# Minibinder substitutions against a bacterial NifU-like protein

The starting design is an 85-residue minibinder, modelled against a helical, arginine-rich face of a bacterial NifU-like protein. Its structures, and every gain, loss or neutral effect described here, come from calculation rather than measurement.

Target sequence: MKEDRDITLEILRKLFAATGTNYSERLIDYGTSLDNARPLEKHDGYGKLTDTDCGDVVEVWLRLRDGRIEEATFQTTGCLPTHASVAAAVALAKGRTLRECLRITQSAIIEELGGMPGPDRHCALHAARALRRALRSCVTGRKAKAG

Starting binder sequence: MKKFDLEYLREAFEEYKKGRLSKKEFSKILEKFAKEAEKLPDFEYIIYYSAYNAGFDALSEEGGKISFEEAIEELEEYKKEAKER

The two are predicted to dock like this:
Amino acid sequence: MKEDRDITLEILRKLFAATGTNYSERLIDYGTSLDNARPLEKHDGYGKLTDTDCGDVVEVWLRLRDGRIEEATFQTTGCLPTHASVAAAVALAKGRTLRECLRITQSAIIEELGGMPGPDRHCALHAARALRRALRSCVTGRKAKAG
Amino acid sequence: MKKFDLEYLREAFEEYKKGRLSKKEFSKILEKFAKEAEKLPDFEYIIYYSAYNAGFDALSEEGGKISFEEAIEELEEYKKEAKER
Repeated sequence: MKEDRDITLEILRKLFAATGTNYSERLIDYGTSLDNARPLEKHDGYGKLTDTDCGDVVEVWLRLRDGRIEEATFQTTGCLPTHASVAAAVALAKGRTLRECLRITQSAIIEELGGMPGPDRHCALHAARALRRALRSCVTGRKAKAG
Repeated sequence: MKKFDLEYLREAFEEYKKGRLSKKEFSKILEKFAKEAEKLPDFEYIIYYSAYNAGFDALSEEGGKISFEEAIEELEEYKKEAKER
């Protein structure tokens, strides 16, 4: 229920604040959302990145239609900031052209999340890099997974 | 486009790492590279703008986790693959 989620978000904000972590409402919302959190069997591009600090894997799938991102999905083994970062990245990608998606940088993701604490900012970088690998996969068409 | 060379960016990054180019100077080189890439078809744009992104990422506070040299090598392989097709 939306009311239960609102209460849950408020509790999480208070818990994180008590630990010295000041996550924005948008970051928590993206980080707890299952929207687009799935593989995409019919896809035109795929990118994977392993985060050496968290041990997390980030995967991004893209499907194109008429030169624009029709569907963008992800999976991650990641913590809250990693999940939030890649969720925001794929949300920003939907409806954009490949060219426009290259502007979904670490900074753009952090801005969409309403800011990030310094120790977590690398999560946004890894999300951006995973997305870029998926974008390159779209245009090579042949060997995005050959590596 | 000879001025539009991934190896040029790699050399510029080495100069930056050695302190012979400032962060601001390297950033301007990257931005010129990105601007020239905008004139190209989608494949070349994706490849060359990715080099811009890799350079910008390497300048970030998290840049120690990014191997710009590896990113450039990866992009050169994609370039070779496209020419063979």

Binder helix 3 lays Phe43, Tyr45, Ile46 and Tyr49 across a nonpolar patch that includes target Leu98, Leu102 and Val139. Around it, acidic residues pair with target arginines, and a binder loop reaches target Gln106, Arg121 and His122. Below, residues numbered 98 and above belong to the target, and lower numbers to the binder unless stated otherwise. Each step modifies the working design, the best-ranked sequence at that point.

## E38Q+R85S

Glu38, in helix 2, forms a salt bridge with Arg103 and a backbone hydrogen bond to Arg99, while the terminal Arg85 grazes Thr140. The pair of substitutions gives a predicted loss. Gln38 keeps the backbone bond but loses the bridge, and Ser85 finds no steady partner. Contacts from Asn53, Glu62 and Lys65 also disappear, so the missing charge may be only part of the cause.

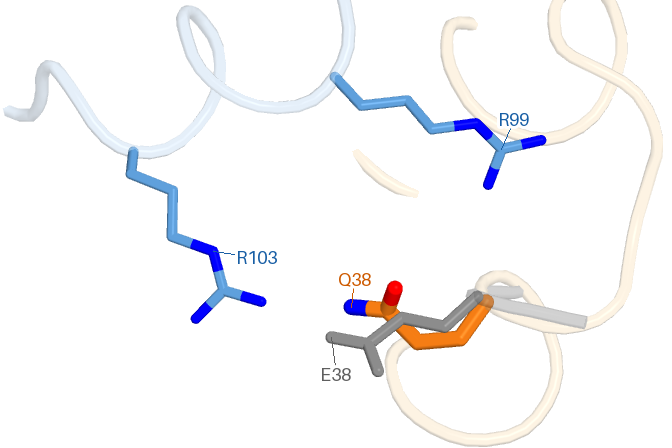
E38Q beside target Arg99 and Arg103, with the old side chain gray, the new one orange and target residues blue. Here and below, any dashes link polar atoms that lie close in one sampled model; only those that persist from model to model count as bonds in the text.

## D42T+F43V

In helix 3, Asp42 pairs with Arg99 and Phe43 rests on Val139. Predicted binding is stronger, and this variant becomes the working design. Thr42 trades the salt bridge for packing against Leu98 and Arg99, while Val43 still meets Val139. Ile46 gains Leu135 and Arg85 bonds to the Val139 backbone, although Lys65 leaves His122. Compact side chains may let the helix settle closer, but neither substitution can be credited alone.

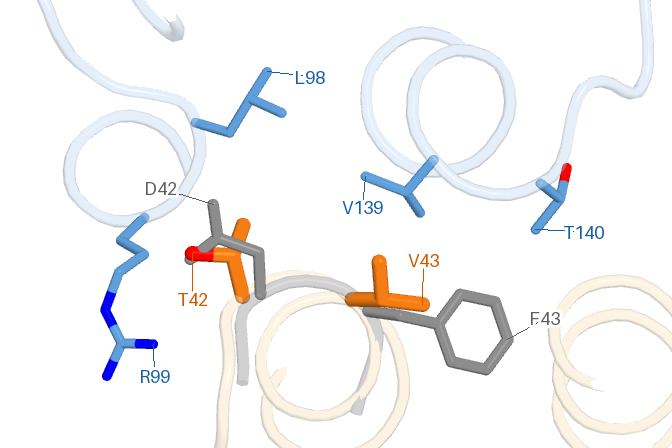
D42T+F43V with target Leu98, Arg99, Val139 and Thr140.

## L75M+A82D

Both sites are in helix 4, where Leu75 lies against Arg136 and Ala82 only brushes Thr140. The calculation strongly disfavors the pair and cannot place the binder reliably. Methionine may support Arg136 less well, or aspartate may disturb the helix.

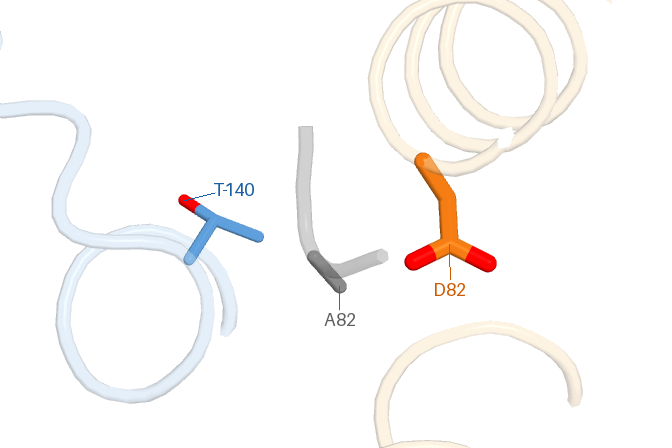
A82D overlaid on the working design's pose, near target Thr140.

## P41S+D57V

Loop residue Pro41 has a marginal contact with Arg99, and Asp57 in helix 3 touches Leu125 and pairs with Arg132. A large predicted loss follows, with no dependable binding mode. Valine cannot make the salt bridge, and serine may loosen the loop.

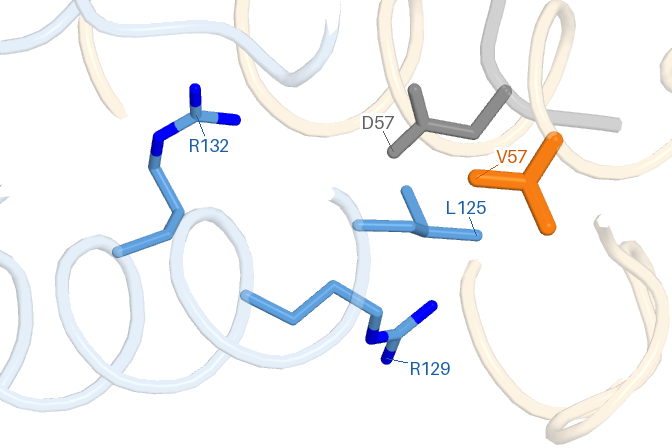
D57V with target Leu125, Arg129 and Arg132.

## E74D+L75E

In helix 4, Glu74 bridges Arg133 and Arg136, and Leu75 contacts Arg136. These substitutions are expected to reduce affinity sharply, and the binder's placement becomes uncertain. Extra negative charge does not suffice: aspartate has less reach, and glutamate removes nonpolar surface that probably supports the arginine's stem.

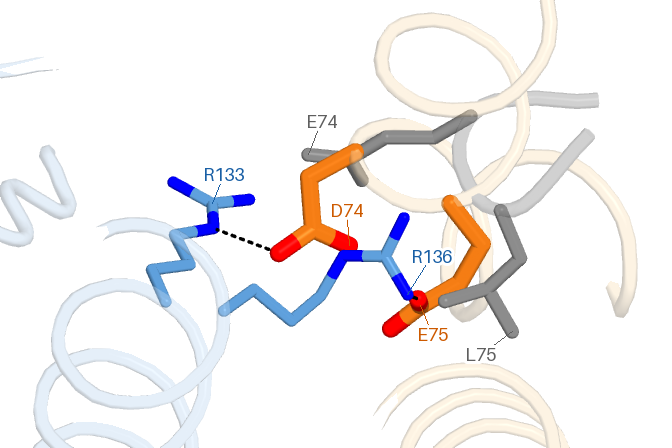
E74D+L75E with target Arg133 and Arg136.

## D57P+E62K

Asp57 contacts Leu125 and Arg132, while loop residue Glu62 hydrogen-bonds to Gln106 and lies against Arg121 and His122. Predicted binding is much weaker, and no reliable arrangement emerges. Proline removes a salt bridge and may distort helix 3, while lysine would put positive charge beside Arg121.

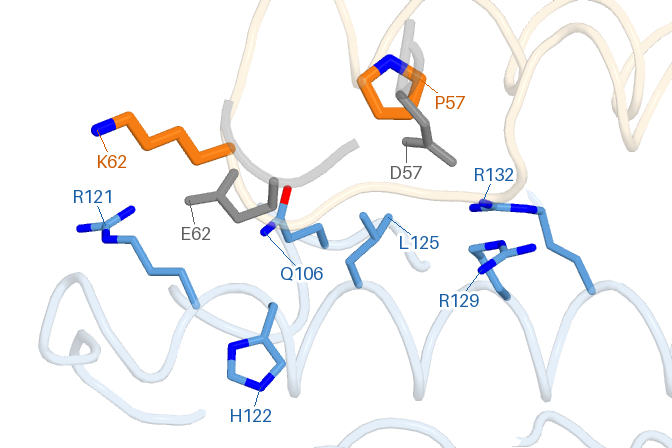
D57P+E62K overlaid on the working design's pose, with target Gln106, Arg121, His122, Leu125, Arg129 and Arg132.

## S60E+E62L

Within the loop, Ser60 skims Gln106, and Glu62 engages Gln106, Arg121 and His122. The result is a large predicted loss. Glu60 makes no lasting contact, and Leu62 merely leans on Gln106. The hydrogen bond is gone, and an acid two positions away apparently cannot stand in for Glu62.

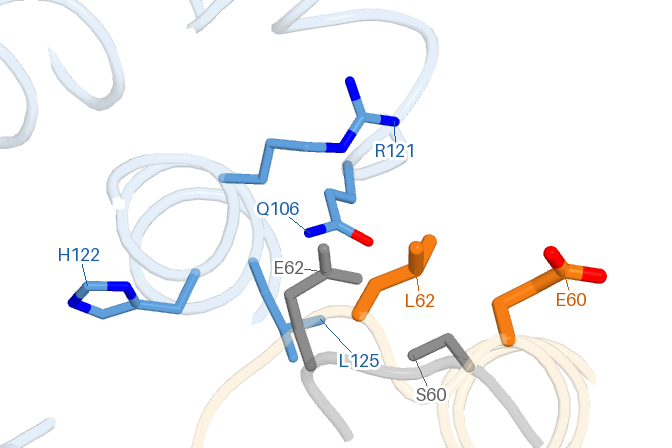
S60E+E62L with target Gln106, Arg121, His122 and Leu125.

## Y45S

Tyr45, in helix 3, covers Arg99 and Leu102. Serine is heavily disfavored by the calculation, which finds no convincing complex. This single substitution suggests that the ring's broad surface is central to covering the patch.

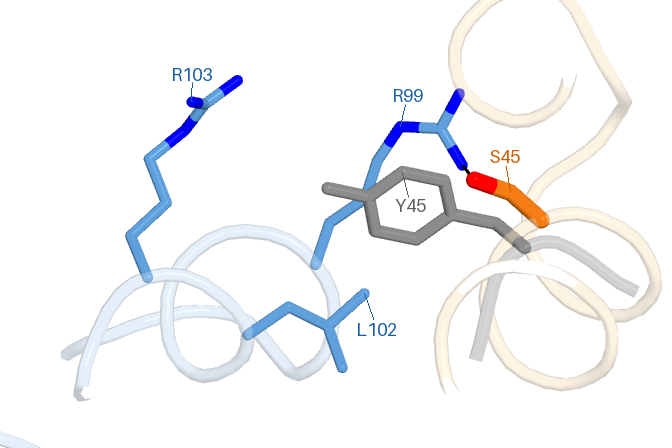
Y45S with target Arg99, Leu102 and Arg103.

## Y49F+E77R

Tyr49, in helix 3, contacts Leu102 and Arg103 and hydrogen-bonds to the latter. Glu77, in helix 4, lies just within reach of Arg142. The pair is expected to reduce affinity. Phe49 keeps Leu102 but loses Arg103, and Arg77 brings like charge near Arg142. Either the missing hydroxyl or the repulsion could be responsible.

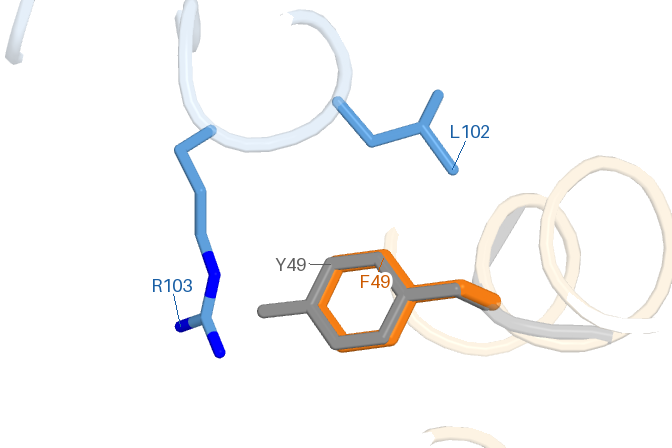
Y49F with target Leu102 and Arg103.

## P41R+Y45R

Pro41 sits at the fringe of Arg99, and Tyr45 spans Arg99 and Leu102. With arginine at both sites, predicted binding falls steeply and the docking is unresolved. As with Y45S, the ring is lost, and here the added charges may also repel Arg99.

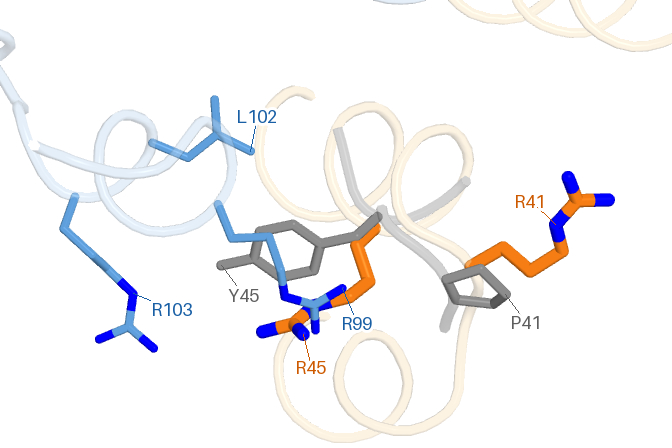
P41R+Y45R overlaid on the working design's pose, with target Arg99, Leu102 and Arg103.

## Y78E

Tyr78, in helix 4, lies against Arg136, Thr140 and Arg142 and hydrogen-bonds to Arg142. Glutamate brings a predicted gain and is carried into the working design. Glu78 still contacts Arg136 and Thr140, and now forms salt bridges with both Arg136 and Arg142. These probably outweigh the loss of the ring and of a hydrogen bond from Ser50 to Arg136.

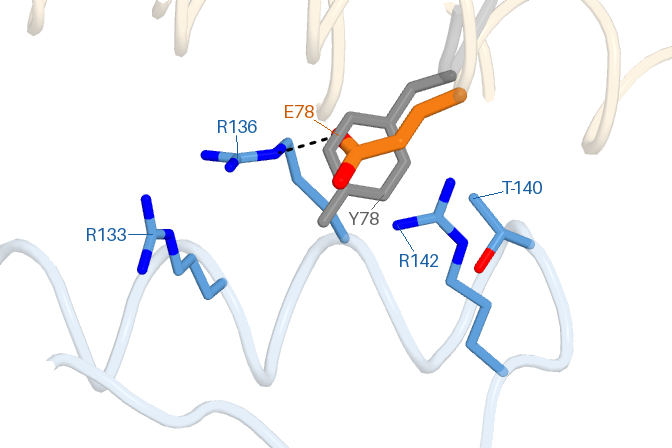
Y78E with target Arg133, Arg136, Thr140 and Arg142.

## I46R

From helix 3, Ile46 reaches Leu98, Leu102, Leu135, Arg136 and Val139. Arginine causes a large predicted loss and leaves the binder without a well-defined position. It would force a long, charged side chain into the most nonpolar part of the site, next to Arg136.

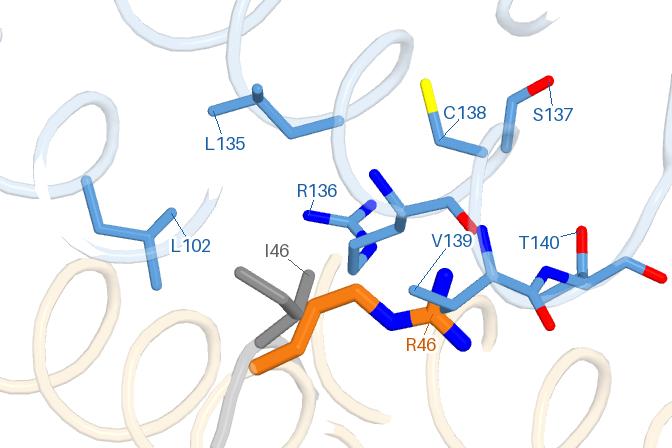
I46R overlaid on the working design's pose, with target Leu102 and Leu135 through Thr140.

## N53E

Asn53, in helix 3, rests against Arg132. The calculation strongly disfavors glutamate here. Glu53 does form a salt bridge with Arg132, Tyr49 gains contact with that arginine, and Ser50 engages Arg136. However, Glu38 loses Arg103, Thr42 loses Leu98 and Asp57 loses Leu125. The new bridge may shift the binder at the expense of its overall fit.

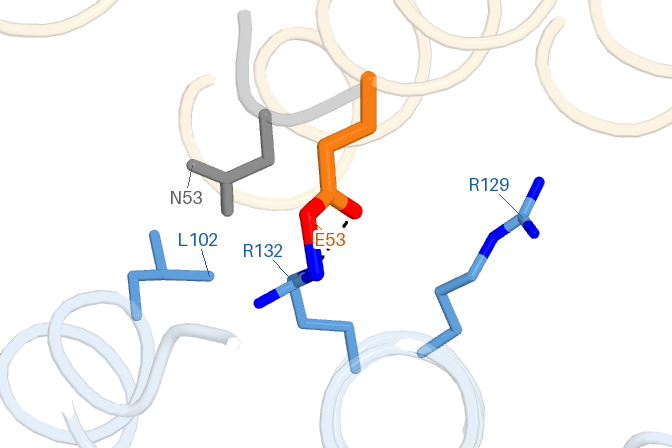
N53E with target Leu102, Arg129 and Arg132.

## L40M+E74W

Loop residue Leu40 bonds to Arg99 through its backbone, and Glu74 pairs with Arg133 and Arg136. Predicted binding is far weaker. Met40 preserves the backbone bond, but Trp74 only lies against Arg133. Ile46 also loses Leu135, and Glu62 its bond to Gln106. The vanished salt bridges are the likeliest cause, though the two substitutions are not separated.

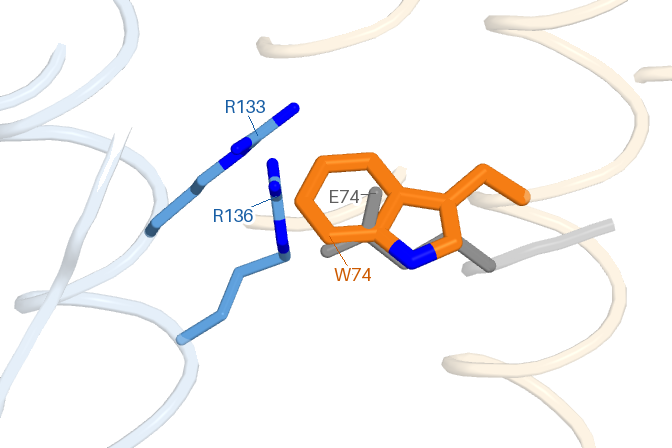
E74W with target Arg133 and Arg136.

## D57S+E62K

Asp57 touches Leu125 and pairs with Arg132. Glu62 now pairs with Arg121 as well as contacting Gln106 and His122. A large drop in affinity is predicted, with no trustworthy pose. Serine is gentler on a helix than proline, so the similar result for D57P+E62K points toward the charge changes the two variants share.

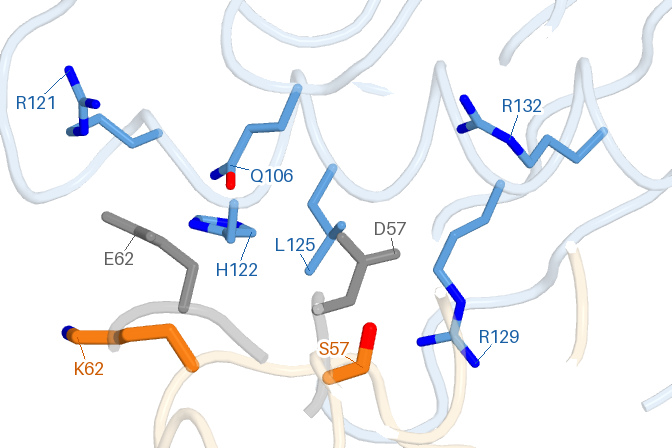
D57S+E62K with target Gln106, Arg121, His122, Leu125, Arg129 and Arg132.

## Y49T

Tyr49 lies over Leu102 and Arg103, with a hydrogen bond to Arg103. Threonine is expected to reduce affinity greatly, and the model cannot settle on a binding mode. It retains a hydroxyl but is probably too short to reach Arg103 or cover Leu102.

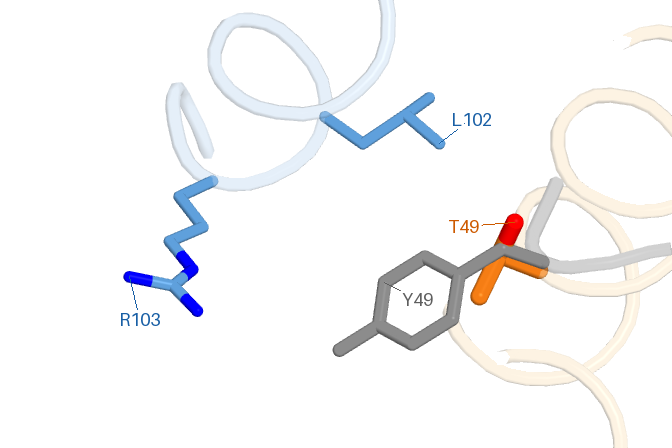
Y49T with target Leu102 and Arg103.

## E74N+E78Q

Glu74 bridges Arg133 and Arg136, while Glu78 bridges Arg136 and Arg142 and touches Thr140. The neutral amides produce a large predicted loss. Asn74 has no persistent partner. Gln78 still contacts Arg136 and Thr140 and hydrogen-bonds to Arg136, as Ser50 now does too. Hydrogen bonds appear to be a poor replacement for charge in this arginine cluster.

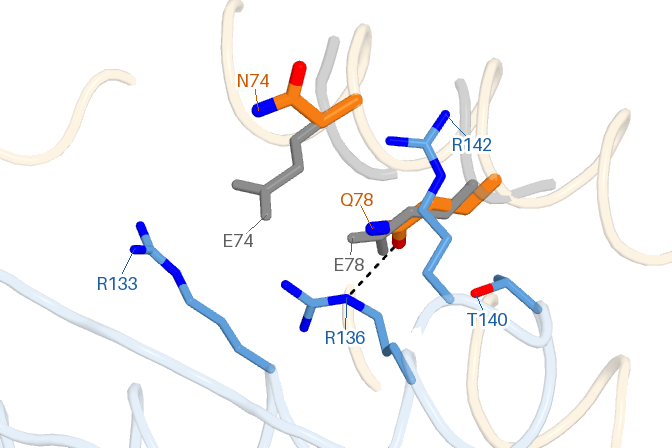
E74N+E78Q with target Arg133, Arg136, Thr140 and Arg142.

## The resulting design

The best design overall carries D42T+F43V+Y78E. Its predicted binding is much stronger than that of the start, and its interface is modelled with confidence.

Final binder sequence: MKKFDLEYLREAFEEYKKGRLSKKEFSKILEKFAKEAEKLPTVEYIIYYSAYNAGFDALSEEGGKISFEEAIEELEEEKKEAKER

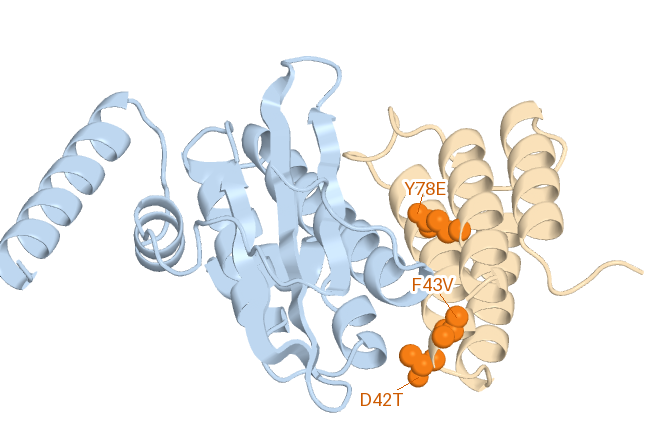
The whole final complex, with the target pale blue, the binder pale orange and side chains that differ from the start as orange spheres.

## What this target wants from a binder

The predictions favor a nonpolar center on binder helix 3. Ile46 sits among the target's leucines and Val139, while Tyr45 and Tyr49 spread their rings over Leu102 and the neighboring arginines. Compact Thr42 and Val43 are favored as a pair at the edge of this patch.

Around that center, the calculations prefer acids that can reach target arginines. Glu78, between Arg136 and Arg142, has the most direct support. Glu74 at Arg133 and Arg136, Asp57 at Arg132, Glu62 at Arg121 and Glu38 at Arg103 also appear worth keeping, although each is altered only alongside another residue. The same caveat applies to nonpolar Leu75.

The modelled results argue against shrinking the central tyrosines, putting charge at position 46, and adding positive residues near the target's arginines. Acids are not favored everywhere, either: neutral Asn53 is preferred to a glutamate whose salt bridge comes with lost contacts elsewhere.